# Mutations in a minibinder against a Thermoprotei dCTP deaminase

The starting design is a 65-residue minibinder with an acidic loop near its N terminus. It has no well-defined position on its target, dCTP deaminase from Thermoprotei.

Target sequence: MLSGKRIRELIQSGDLIVEPLSSECIRENGLDLRIGDEVAILLNNPKPLDPDEINSRELSEYYKIVRMGSSLVLQPYMKILVSTLEYIKLPHTIAALVELRSTFARLGLSIPPTIVDAGFKGQLTLEVHGGAFPVVLKRGMRFAHIVFMEVRGEPVPYKGKYQGQKGVTLPKPLKPS

Starting binder sequence: RPRFDPIPSGDDDDDDSNVIYFFELEDDPEDEEYLVREIEAHPDLTPAQKQYALRILRYLAEELQ

Co-folded model of the target and the binder:
């Protein structure tokens, strides 16, 4: 787990990219990530979706992409996708884990465990689950926390289908089309 | 410009819990007044949904002061 001093050194050297960066986001052992500009709402569609055969036209029957604006009210038990404000680029020797900041977790919100592979670049898309009561989410709010880890052994950089993603990125097919 | 956007995520038009409310406003009394009119005149909201949205708008506007 990298210290805040080491994170600053990597950013200053250009090995780690975080844009935009605010000094308040650099913590003792990680970096706070902020809610960005895009949200995807998951629509209640009874037609089963086949993960092997996803296409962009079909996805519009299950997702609606909306501009974040100033704020939104996340209703109880609702699920949304949010993009991070920050675009990140990890060097080939550093992977990361993302978690929800404790205040939001205590408000009953959750995100699945999120691994960011070494060499990934893009804005993150987070899967946010609502709690038992409505919660206000604001654009630019420090919502998640990313921690960095050095990869031991020969680096194998990320070459997956989400490389270079920006904004809220909807699911891509499991199989190449 | 100020924005109020109620977006349904469910299949039931009458279920208040299935609507996500998006707001965009600045510290400007005209933004709040504009959005009050937009919410009250909204064609797709029930009276209960309008009251709920107005309560949220008032809270958000007070936070900006």
């Amino acid at each position: 787990m990298l210290s805040g001093k080491r994170i600053r050194e990597l950013i200053q050297s250009g090995d780690l990219i975080v844009e935009p960066l605010s000094s308040e986001c650099i913590r003792e052992n990680g970096l706070d990530l902020r809610i960005g500009d895009e949200v995807a709402i998951l629509l209640n569609n009874p037609k089963p979706l086949d993960p092997d055969e996803i296409n962009s036209r079909e996805l519009s029957e299950y997702y609606k992409i909306v501009r974040m604006g100033s704020s939104l009210v996340l209703q109880p038990y609702m699920k949304i996708l949010v993009s991070t404000l920050e675009y990140i680029k990890l060097p080939h020797t550093i992977a990361a884990l993302v978690e929800l900041r404790s205040t939001f977790a205590r408000l009953g919100l959750s995100i699945p465990p999120t691994i960011v592979d070494a060499g990934f670049k893009g804005q993150l898309t987070l899967e946010v689950h609502g709690g038992a009561f409505p919660v206000v989410l604001k654009r630019g709010m420090r919502f998640a926390h990313i921690v960095f880890m050095e990869v031991r052994g020969e680096p194998v950089p990320y070459k997956g289908k989400y490389q270079g993603q920006k904004g809220v990125t909807l699911p891509k097919p499991l199989k190449p089309s | 410009r100020p924005r109020f956007d109620p977006i349904p995520s469910g299949d039931d038009d009458d279920d208040d819990s299935n609507v996500i409310y998006f707001f965009e406003l600045e510290d400007d009394p005209e933004d709040e007044e504009y959005l009050v009119r937009e919410i009250e005149a909204h064609p797709d909201l029930t009276p209960a949904q309008k009251q709920y949205a107005l309560r949220i708008l008032r809270y958000l506007a007070e936070e900006l002061q």

All structures and changes in binding are computed, not measured. Each step mutates the incumbent, the best binder so far, and is compared with it.

## Step 1: Y21A

Y21A is predicted to bind more weakly than the starting design. It removes an aromatic ring from the binder's second strand, but neither version docks reliably, so contacts cannot explain the difference.

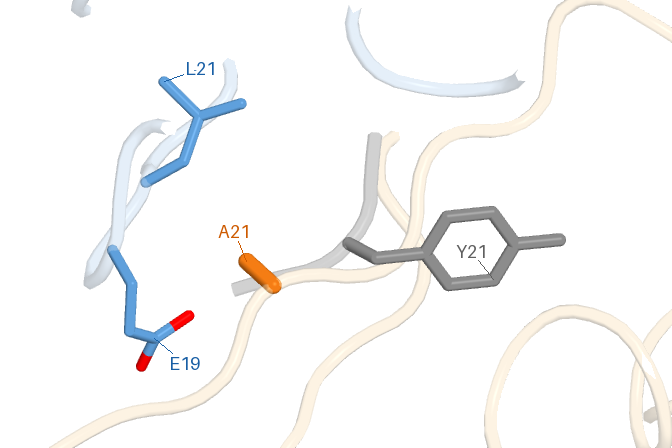
Y21A near target Glu19 and Leu21, with the old binder laid onto the new pose, the old side chain gray, the new one orange and target residues blue. Here and below, any dashes link polar atoms that lie close in one sampled model; the description keeps to bonds found in a majority of the models.

## Step 2: F22I

With F22I, the binder is predicted to bind more tightly. It now takes a defined position, with Ile22 of its second strand against target Val66 and Leu72. A β-branched side chain favors strand geometry and may fit this aliphatic patch better than a phenyl ring. The variant becomes the incumbent.

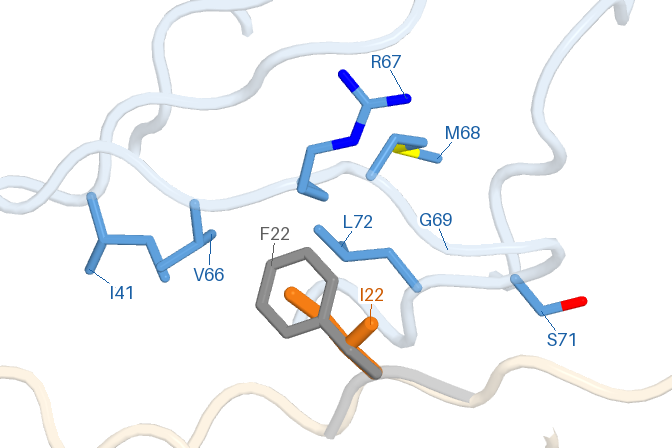
F22I with target Val66 and Leu72 among the surrounding residues.

## Step 3: R3Y

R3Y leaves predicted binding essentially unchanged. In the binder's first strand, Arg3 hydrogen-bonds to the backbone of target Arg67. Tyr3 instead lies against that residue and bonds to the backbone of target Gly69. The exchange appears even, and Arg3 stays.

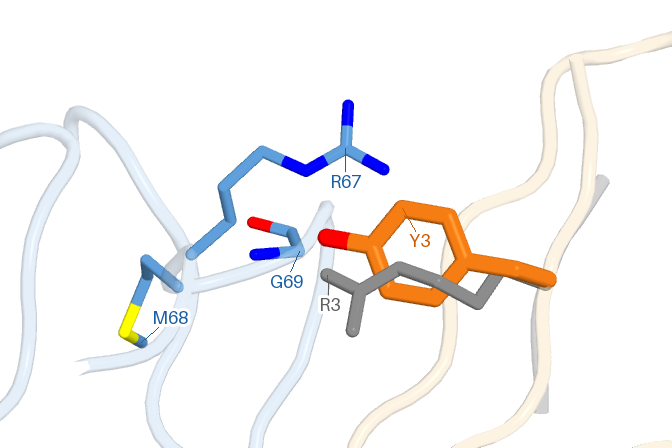
R3Y beside target Arg67, Met68 and Gly69.

## Step 4: S9A+I20P+I56L

S9A+I20P+I56L is predicted to bind much more weakly, and the defined pose is lost. In the incumbent, Ser9 makes a backbone bond with target Asn44, Ile20 rests on target Ile41, Leu72 and Met78, and helical Ile56 grazes target Val73. Proline lacks an amide hydrogen and suits strands poorly, making I20P a plausible but unproven cause.

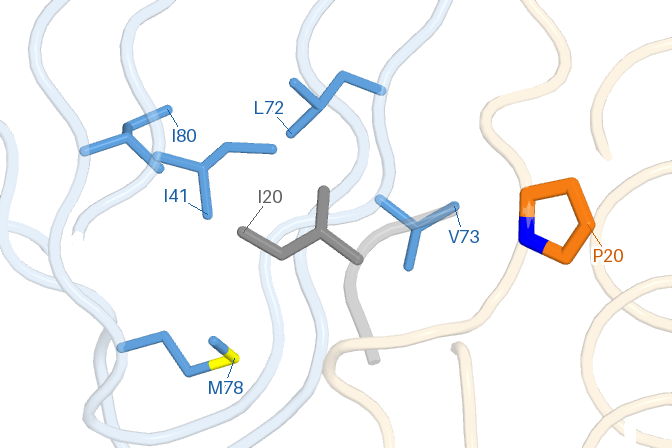
I20P near target Ile41, Leu72 and Met78, with the variant laid onto the earlier design's pose.

## Step 5: Y21F+F23H+E24Q

Much weaker binding is predicted for Y21F+F23H+E24Q, which no longer docks reliably. The incumbent pairs with a target strand here, through backbone bonds from Tyr21 to target Val73 and from Phe23 to target Ser70 and Ser71. Its Glu24 forms a salt bridge with target Arg139. Glutamine removes that charge and histidine makes the strand more polar, but their effects cannot be separated.

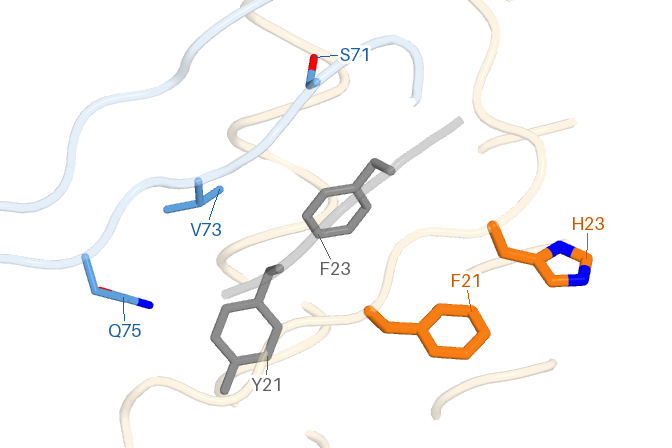
F23H and Y21F near target Ser71, Val73 and Gln75, with the variant laid onto the earlier design's pose.

## Step 6: I20L+E24R+I56T

The I20L+E24R+I56T variant is predicted to bind far more weakly, again without a settled pose. Arg24 would put a positive charge where Glu24 meets target Arg139. Leu20 reshapes a hydrophobic contact and Thr56 adds polarity near target Val73, so repulsion is only one possible explanation.

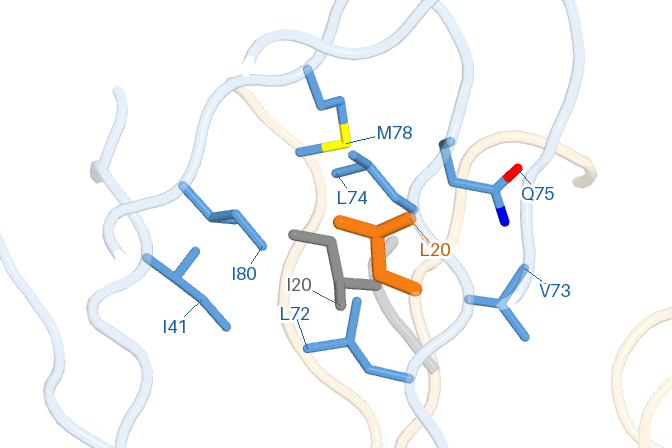
I20L near target Ile41, Leu72 and Met78, with the variant laid onto the earlier design's pose.

## Step 7: Y21F+E24F

Y21F+E24F is predicted to bind much more weakly and has no dependable pose. Phe21 lacks only a hydroxyl, whereas Phe24 can make neither the salt bridge nor Glu24's hydrogen bond to the backbone of target Ser70. This suggests that position 24 needs a suitable polar group, although neither mutation is tested alone.

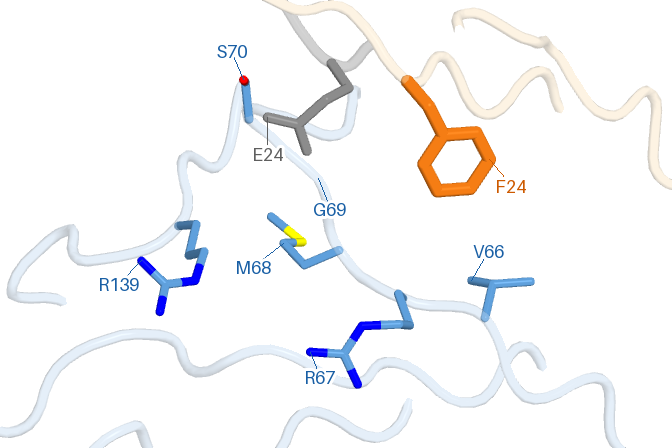
E24F with target Gly69, Ser70 and Arg139 among the surrounding residues.

## Step 8: S9L+I20A

Tighter binding is predicted for S9L+I20A. In the binder's loop, Leu9 keeps the backbone bond with target Asn44 and adds contact with target Met78. Ala20 gives up target Leu72 but still meets Ile41 and Met78, and the backbone of binder Asp16 gains a bond to target Gln75. The smaller residue at 20 may make room for leucine on the same hydrophobic patch. Both mutations are carried forward.

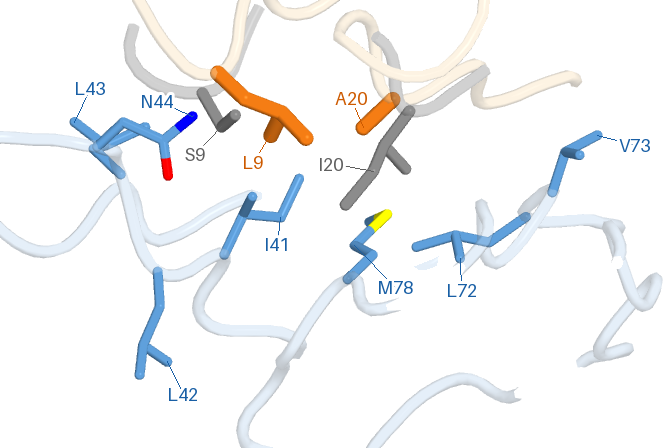
S9L and I20A near target Ile41, Asn44, Leu72 and Met78.

## Step 9: I7L+I22V

Although chemically conservative, I7L+I22V is predicted to bind far more weakly. The incumbent's Ile7 lies on target Ile41, Lys64 and Val66, while Ile22 covers target Val66 and Leu72. The variant has no clear pose. Shifting one branch point and shortening the other side chain may spoil their joint fit around target Val66.

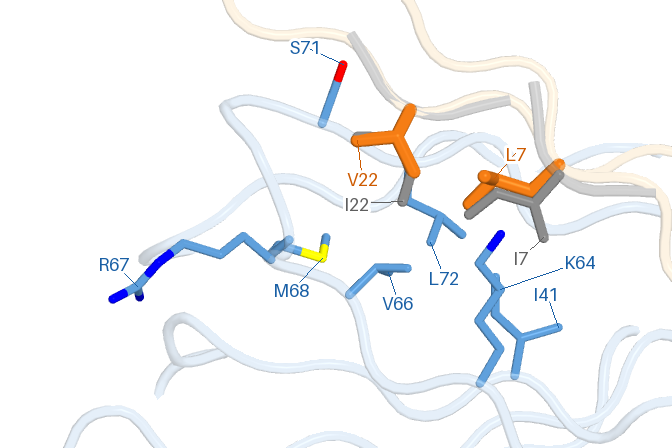
I22V and I7L near target Ile41, Lys64, Val66 and Leu72.

## Step 10: A20L+E24D

A20L+E24D is predicted to bind more weakly. Leu20 regains contact with target Leu72, and binder Glu63 gains a salt bridge with target Lys138. The shorter Asp24 keeps its contacts with target Gly69 and Ser70 but loses the bridge to Arg139. That loss, or crowding at position 20, may outweigh the additions.

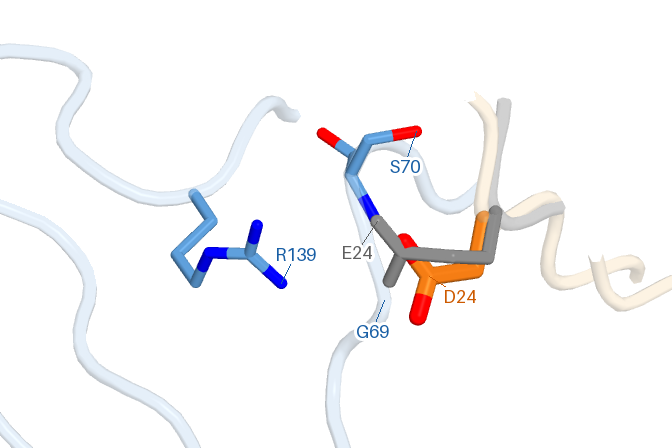
E24D beside target Gly69, Ser70 and Arg139.

## Step 11: G10A+A20V+L60Q

For G10A+A20V+L60Q, the prediction is much weaker binding. Ala10, like glycine, only brushes target Asn44. Val20 reaches target Leu72, binder Leu9 settles against target Asn44, and binder Glu63 pairs with target Lys138. In the second helix, however, Gln60 gives up leucine's close contact with target Ser71. The polar replacement, extra bulk at 20 or a stiffer loop could each contribute.

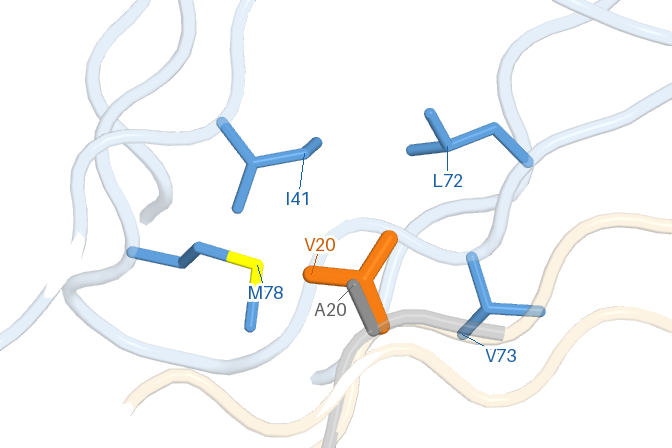
A20V near target Ile41, Leu72, Val73 and Met78.

## Step 12: D16A+Y21F+F23S

The binder carrying D16A+Y21F+F23S is predicted to bind more weakly. Phe21 and Ser23 preserve the strand pairing, and Ser23 adds a hydrogen bond to target Ser71. Ala16 loses the bond to target Gln75, while binder Ile7, Ala20 and Glu24 lose contact with target Val66, Ile41 and Gly69, respectively. An intact backbone pairing apparently cannot make up for looser contacts around it.

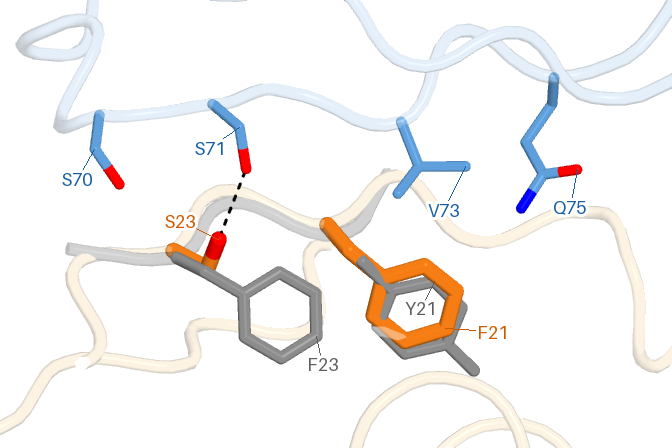
F23S and Y21F near target Ser70, Ser71, Val73 and Gln75.

## Step 13: P8K+E24D+D27A

P8K+E24D+D27A is predicted to bind more tightly and becomes the incumbent. Lys8 has only proline's marginal contact with target Leu43, and residue 27 has no lasting target contact in either form. Asp24 again keeps target Gly69 and Ser70 while losing Arg139. These contacts do not explain the gain, but they show that the salt bridge is dispensable in this background.

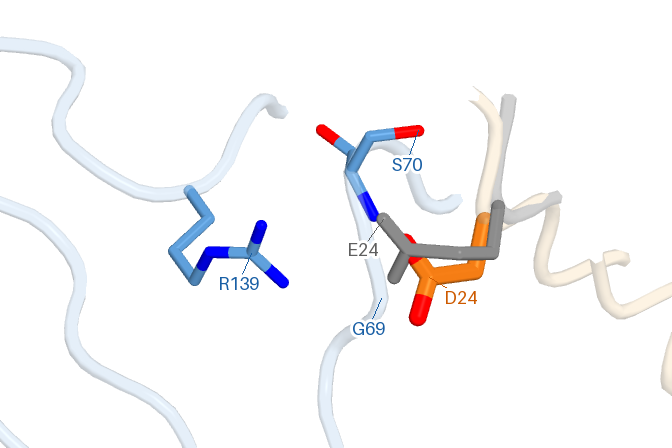
E24D with target Gly69, Ser70 and Arg139.

## Step 14: G10V+I22G+E63R

Predicted binding is far weaker with G10V+I22G+E63R. Gly22 has no side chain to cover target Val66 and Leu72, and binder Asp24 loses its bond to target Ser70. Arg63 replaces the incumbent's salt bridge to target Lys138 with neighboring positive charges. New contacts from Val10 to target Asn44 and from Leu60 to target Val136 evidently do not compensate.

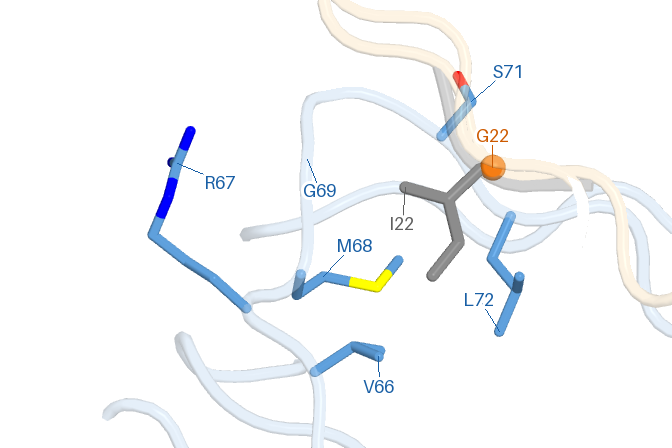
I22G with target Val66, Ser71 and Leu72 among the surrounding residues.

## Step 15: R1G+S17L

R1G+S17L is predicted to bind more weakly. Residue 1 makes no persistent target contact before or after. In the binder's loop, Ser17 only skims target Gln75, Pro76 and Met78. Leu17 rests against Pro76, but binder Asp16 loses its backbone bond to target Gln75.

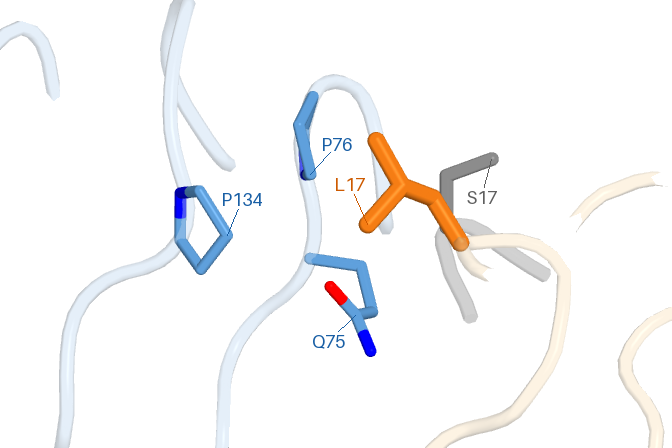
S17L near target Gln75, Pro76 and Pro134.

## Step 16: S17L

On its own, S17L is also predicted to bind more weakly. The same contact with target Pro76 appears and the same bond to target Gln75 disappears, so R1G is not needed for the decline. This loop may be unable to accommodate leucine without shifting unfavorably.

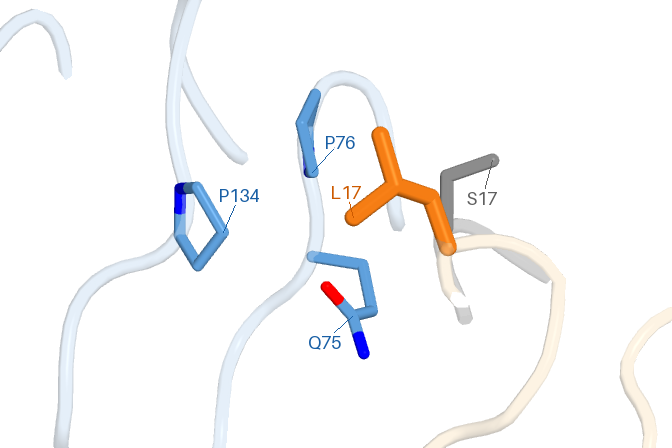
The single mutation S17L beside target Gln75, Pro76 and Pro134.

## Step 17: D16P+S17L+E26S

D16P+S17L+E26S is predicted to bind more tightly. Pro16 also forgoes the bond to target Gln75, but Leu17 now lies against both Gln75 and Pro76. Residue 26 has no stable target contact as glutamate or serine. Proline may shape the loop to seat the leucine, though a contribution from E26S cannot be excluded. All three mutations are kept.

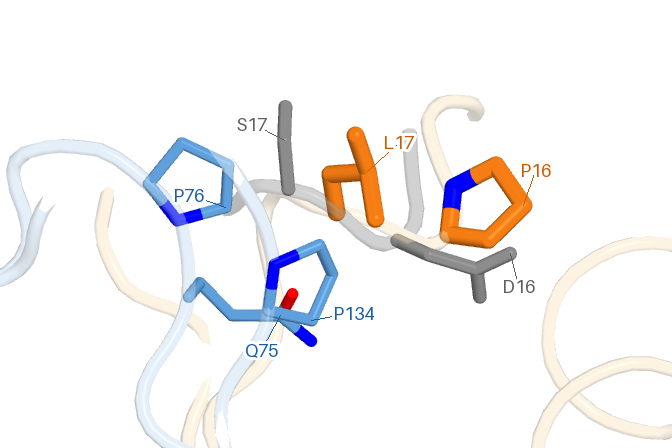
S17L and D16P near target Gln75, Pro76 and Pro134.

## Step 18: L9K+E63K

Weaker binding is predicted for L9K+E63K. Lys9 retains the contacts with target Asn44 and Met78 but brings a charge to a hydrophobic patch. Lys63 loses the salt bridge to target Lys138, and binder Leu17 slips off target Gln75. Binder Tyr52 gains a bond to target Gln75 and Leu60 reaches target Val136, apparently too little to offset the losses. The incumbent stands.

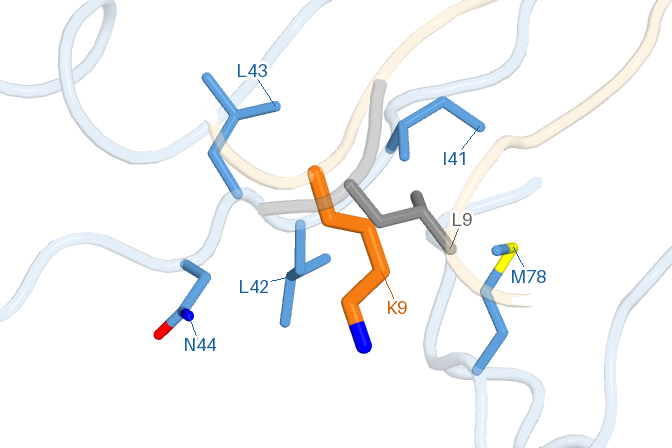
L9K near target Ile41, Asn44 and Met78.

## The resulting design

The best design is that of step 17, carrying P8K+S9L+D16P+S17L+I20A+F22I+E24D+E26S+D27A. It is predicted to bind far more tightly than the starting design, with a well-defined interface.

Final binder sequence: RPRFDPIKLGDDDDDPLNVAYIFDLSADPEDEEYLVREIEAHPDLTPAQKQYALRILRYLAEELQ

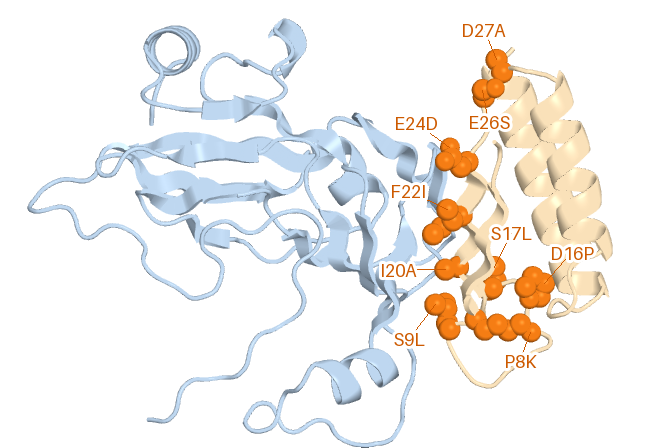
The final complex, with the target pale blue, the binder pale orange and side chains that differ from the start shown as orange spheres.

## What the target wants from a binder

The predictions favor a binder strand paired with target Ser70 to Val73 through Tyr21 and Phe23. Further backbone bonds run from binder Val19, Leu25 and Leu9 to target Gln75, Ser70 and Asn44, respectively, and Arg3 bonds to the backbone of target Arg67.

Beside this pairing, the target's Ile41, Val66, Leu72 and Met78 favor closely fitted aliphatic side chains. Ile22 has the clearest support, since its benefit is seen alone. Ile7 and the combination of Leu9 with a small Ala20 complete the patch. Leu17 on target Gln75 and Pro76 is favored only in the company of Pro16 and Ser26.

At the margins, the predictions favor an acid at binder position 24 that bonds to the target Ser70 backbone, leucine at 60 against target Ser71, and glutamate at 63 opposite target Lys138. They disfavor positive charges facing target Lys138 or Arg139, proline or glycine in the pairing strand, and refilling position 20 beside Leu9. These cautions come from combined mutations, so each is an inference.